# Designing a minibinder against MjaVIP

Our target is MjaVIP, a putative type II restriction enzyme from Methanocaldococcus jannaschii.

Here is its sequence, which may cover just one domain: MLHFGGFIMEINHISKILEKEREEYIRNKVEEYLKQGFSKDDAVNKANQSWRTYIGHRIQDVIYNLLKKFLKDSGLKVTTDKALNNRNLPEELDKVKRLIAINYGEYLFLPDADVIVYKVENNDIKIIAIISVKNSFRERRFETTYWKLKLKESPVTSHIKVFLATPDKDNEISYKCPNGKPKKMRIILEYELDGIYFLKEDFEETEKAKHFGKIVEDIIEISKKL

The site we will look at is mostly helical, with some loops and strands, and mixes hydrophobic and charged side chains.

We start from this 87-residue minibinder: SEEEIREKVEELAKRAEEAKDPETVIKIVRRLAEIAEESKDPELVRKIIRELLKIAEKARDPEMVLEILLILFLLLWESWYKREREE

Every structure and outcome you will see is a computer prediction, with nothing measured. Each design mutates the parent, meaning the best binder so far.

## 1. P62N, L72Y and R83V

We begin with P62N, L72Y and R83V, all in the binder's fourth helix. The starting binder has no reliable placement on the target, so we cannot say what these residues touch. The design scores just as poorly as the parent. Its placement is also uncertain, and we keep the original.

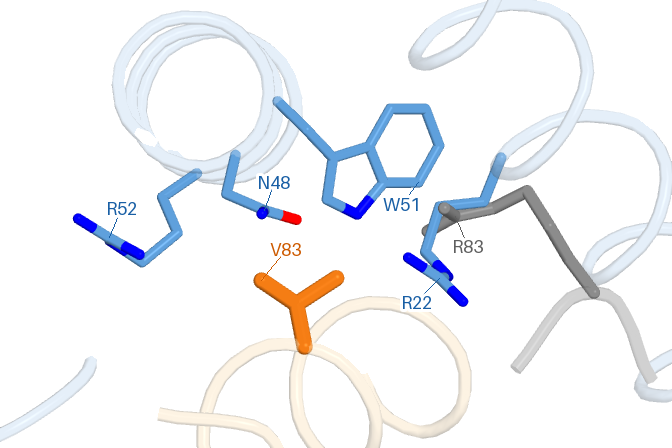
R83V near target R22, N48, W51 and R52, with the old binder overlaid on the new pose (old side chain gray, new orange, target residues blue). In every panel, a dashed line is a polar contact in that particular model; the text goes by what most predictions agree on, which may be fewer bonds.

## 2. L74M

Next, L74M puts a flexible methionine in the same helix, replacing a leucine whose partners are unknown. The prediction is no better. There is still no dependable pose, and the parent stays.

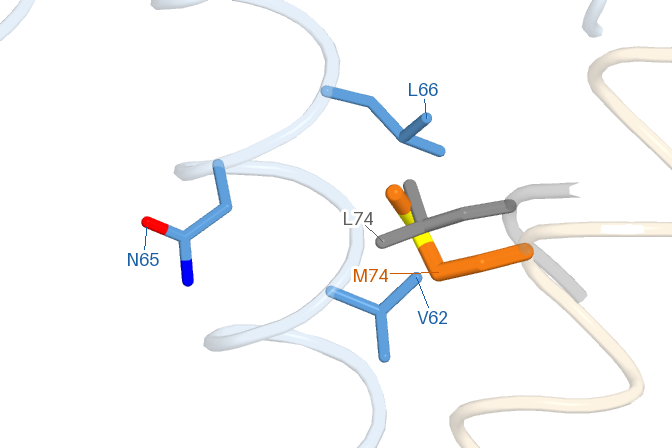
L74M with target V62, N65 and L66.

## 3. F73W

F73W enlarges the neighboring aromatic ring, again with no established contacts. This design ties with the parent. It cannot be placed reliably either, so we leave it behind.

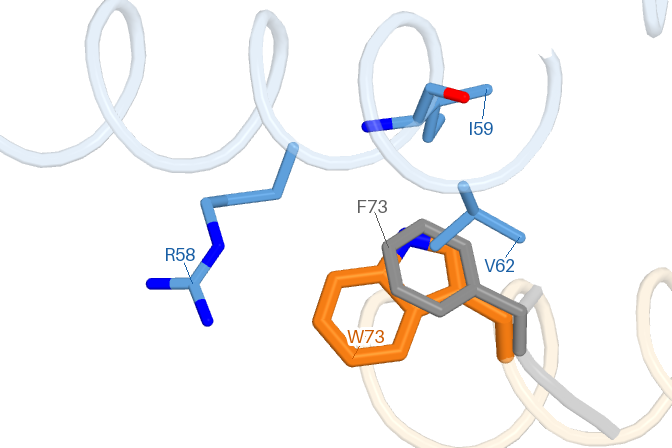
F73W near target R58, I59 and V62, with the old binder overlaid on the new pose.

## 4. W77F

A turn further along, W77F shrinks an aromatic ring whose partners are likewise unknown. Predicted affinity is far higher. The binder now has a defined pose, with F77 nestled against target L66, F70, F212 and G213. This hydrophobic patch probably accommodates a phenyl ring better than the bulkier indole. We have a new parent.

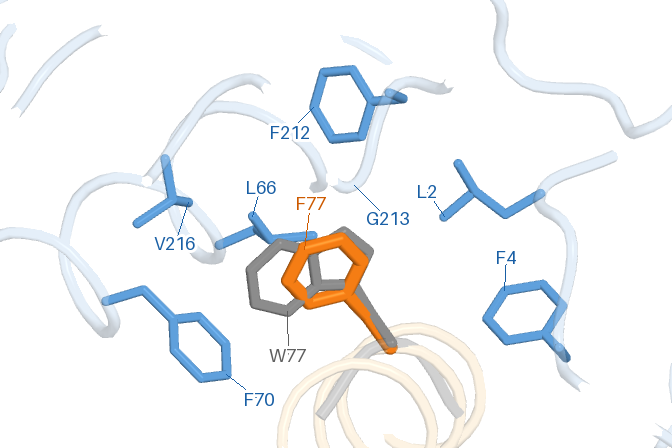
W77F among target L2, F4, L66, F70, F212, G213 and V216.

## 5. F77I

F77I swaps that ring, which lies against target L66, F70, F212 and G213, for a branched aliphatic chain. The design scores far below the parent, and the pose becomes uncertain again. Hydrophobicity alone seems insufficient: tryptophan may be too large, and isoleucine too short or poorly shaped. We keep F77.

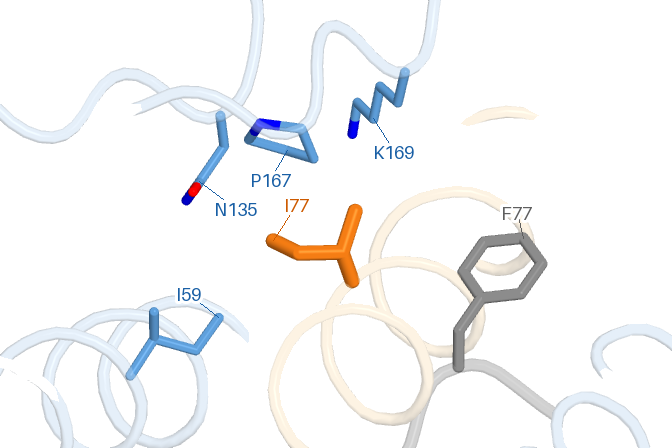
F77I near target I59, N135, P167 and K169, with the old binder overlaid on the new pose.

## 6. L74M

We return to L74M, now that the leucine rests against target N65 and L66. The mutation is computed to be unfavorable. Methionine touches target V62 and L66, while in the binder's third helix R46 and I49 lose target F7, and P42 and R46 meet target M1. That distant rearrangement may be the cost. The parent is unchanged.

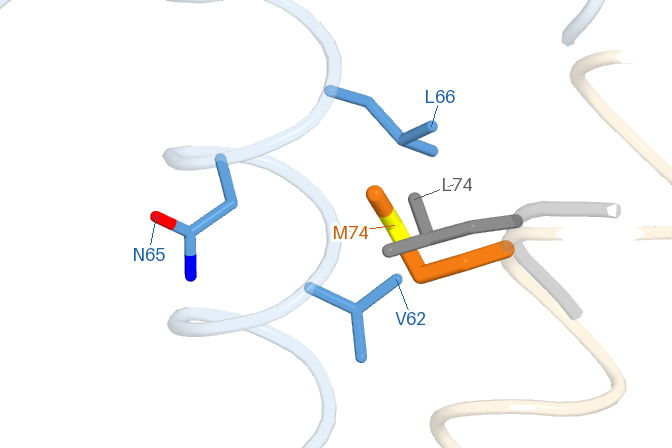
L74M beside target V62, N65 and L66.

## 7. L74M and Y81R

Here L74M comes with Y81R, also in the fourth helix. In the parent, L74 touches target N65 and L66, and Y81 touches target F70 and V216. The pair comes out ahead in the prediction.

M74 now meets target L66 and K69, while R81 keeps target V216 and adds a salt bridge to E217. Since L74M alone falls behind, the gain points to arginine, which plausibly packs with its stem while pairing its charge. Both mutations carry forward.

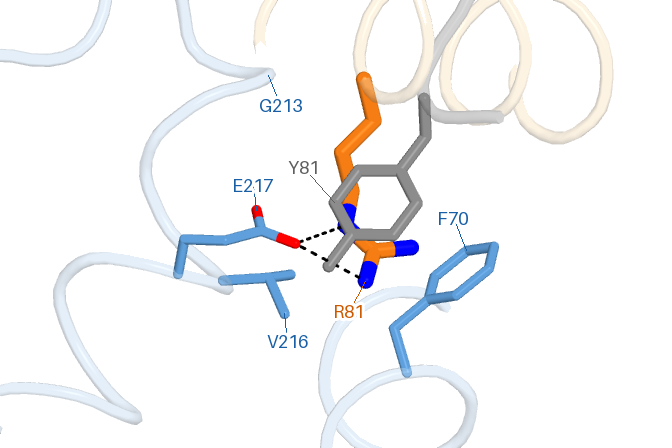
Y81R with target F70, G213, V216 and E217.

## 8. I71L, F73W and S79A

Now take I71L, F73W and S79A together. Binder I71 has no steady partner, F73 touches target V62, L66 and L199, and S79 touches target F7. Predicted affinity hardly moves. W73 contacts target I14 and V62, A79 retains F7, and L71 stays unengaged; binder W80 loses target F4. The effects may be small or may cancel, and none of these mutations is kept.

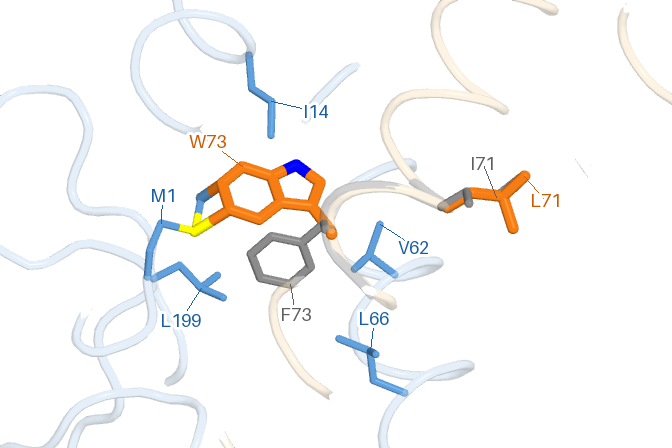
F73W and I71L, with target M1, I14, V62, L66 and L199.

## 9. I26V

Over in the binder's second helix, I26V trims a residue with no lasting target contact. The design scores about level with the parent. Valine makes no steady contact either, which probably explains the tolerance, although some contacts shift elsewhere. We retain I26.

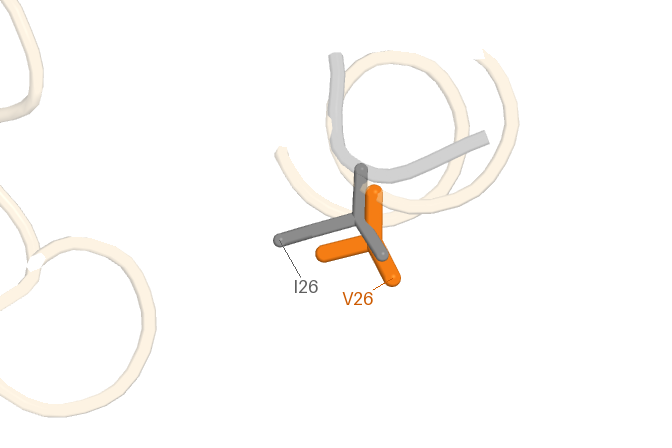
I26V, with no target residue close enough to draw.

## 10. R46Y

In the third helix, R46Y replaces an arginine that forms a salt bridge with target E10 and a hydrogen bond to the backbone of G6. This comes out far behind in the prediction.

Tyrosine touches target L2 and hydrogen-bonds to E10, but cannot pair charges. Binder I49 also loses target F7, and binder L53 loses target E10 and I14. Arginine likely helps hold this helix in place, and it stays.

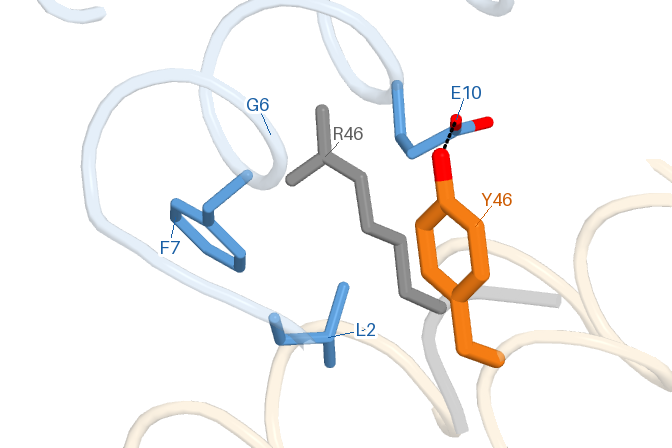
R46Y with target L2, G6, F7 and E10.

## 11. I71L

I71L now appears alone, changing the branching of a side chain without a steady target partner. The mutation is computed to be roughly neutral. Leucine also stays off the interface, so its shape probably matters little, despite some reshuffling of nearby contacts. We continue with the same parent.

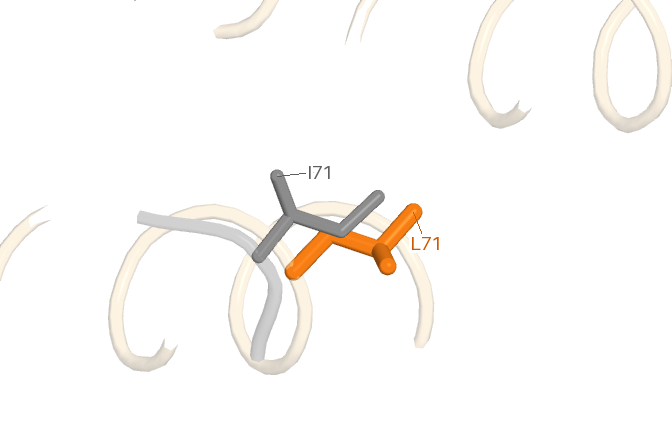
I71L, with no target residue within drawing range.

## 12. L66F

Early in the fourth helix, L66F replaces a leucine lying against target Y54 and R58. The design scores far above the parent. Phenylalanine keeps those partners and also reaches target L18 and I55, suggesting that it fills hydrophobic space that leucine leaves open. Among other shifts, binder W80 gains target L199. This becomes the parent.

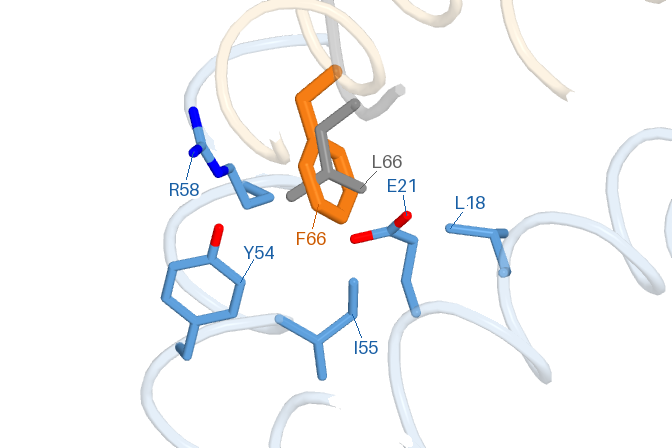
L66F among target L18, E21, Y54, I55 and R58.

## 13. E63W, M74T and R81L

Consider E63W, M74T and R81L, spread along the fourth helix. Binder E63 and R81 form salt bridges with target R58 and E217, respectively, and M74 touches target N65, L66 and K69. Predicted affinity is much lower.

W63 finds no steady partner, T74 meets target L66, K69 and F70, and L81 touches F70. Binder W80 also loses target L199, H211 and F212. The missing salt bridges are a plausible cause, but we cannot single out one mutation. All are dropped.

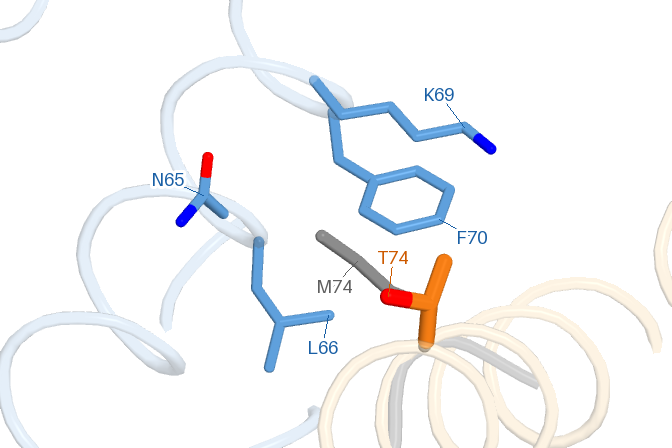
M74T with target N65, L66, K69 and F70.

## 14. E84L

Near the binder's C terminus, E84L replaces a glutamate that hydrogen-bonds to target H211, touches G213 and forms a salt bridge with K214. The prediction is essentially unchanged. Leucine still rests against target G213 and K214, so the polar bonds may add little net benefit here. The parent stands.

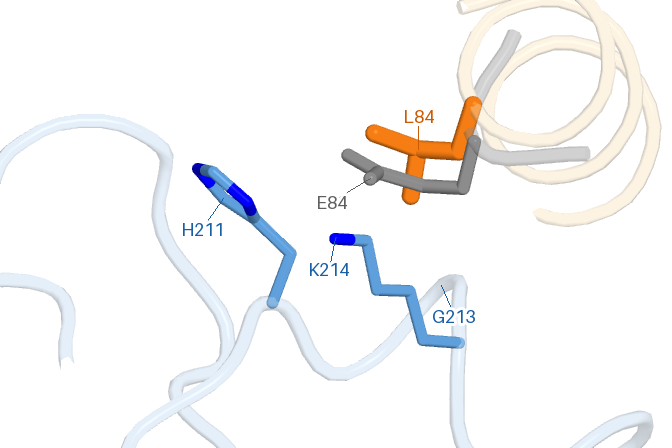
E84L beside target H211, G213 and K214.

## What this target wants

The best binder overall is design 12, which carries L66F, L74M, W77F and Y81R and has far higher predicted affinity than the start.

Here is its sequence: SEEEIREKVEELAKRAEEAKDPETVIKIVRRLAEIAEESKDPELVRKIIRELLKIAEKARDPEMVFEILLILFMLLFESWRKREREE

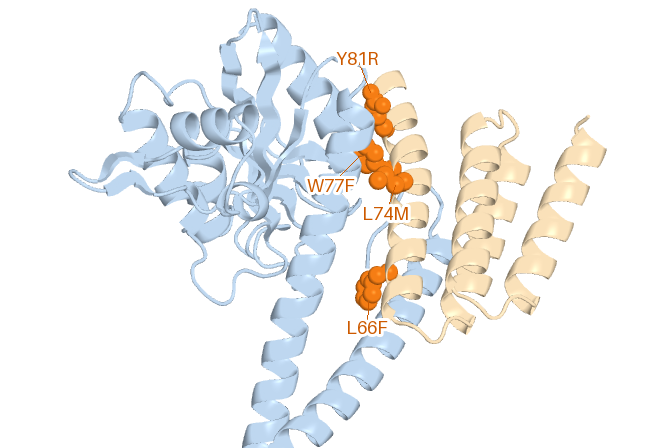
The whole final complex, with the target pale blue, the binder pale orange and side chains that differ from the start as orange spheres.

So what do the predictions favor? The binder's fourth helix carries most of the interface, with phenylalanine preferred at 77, against target L66, F70 and F212, and at 66, against target L18, Y54 and I55. Binder F73 and W80 extend this aromatic face. Methionine at 74 comes along without evidence that it helps by itself.

Around that face, the predictions favor arginine at binder positions 46 and 81, opposite target E10 and E217. They tolerate conservative changes at binder positions 26 and 71, and even loss of the salt bridge at 84. They argue against tryptophan or isoleucine at 77, tyrosine at 46, and the combination of E63W, M74T and R81L.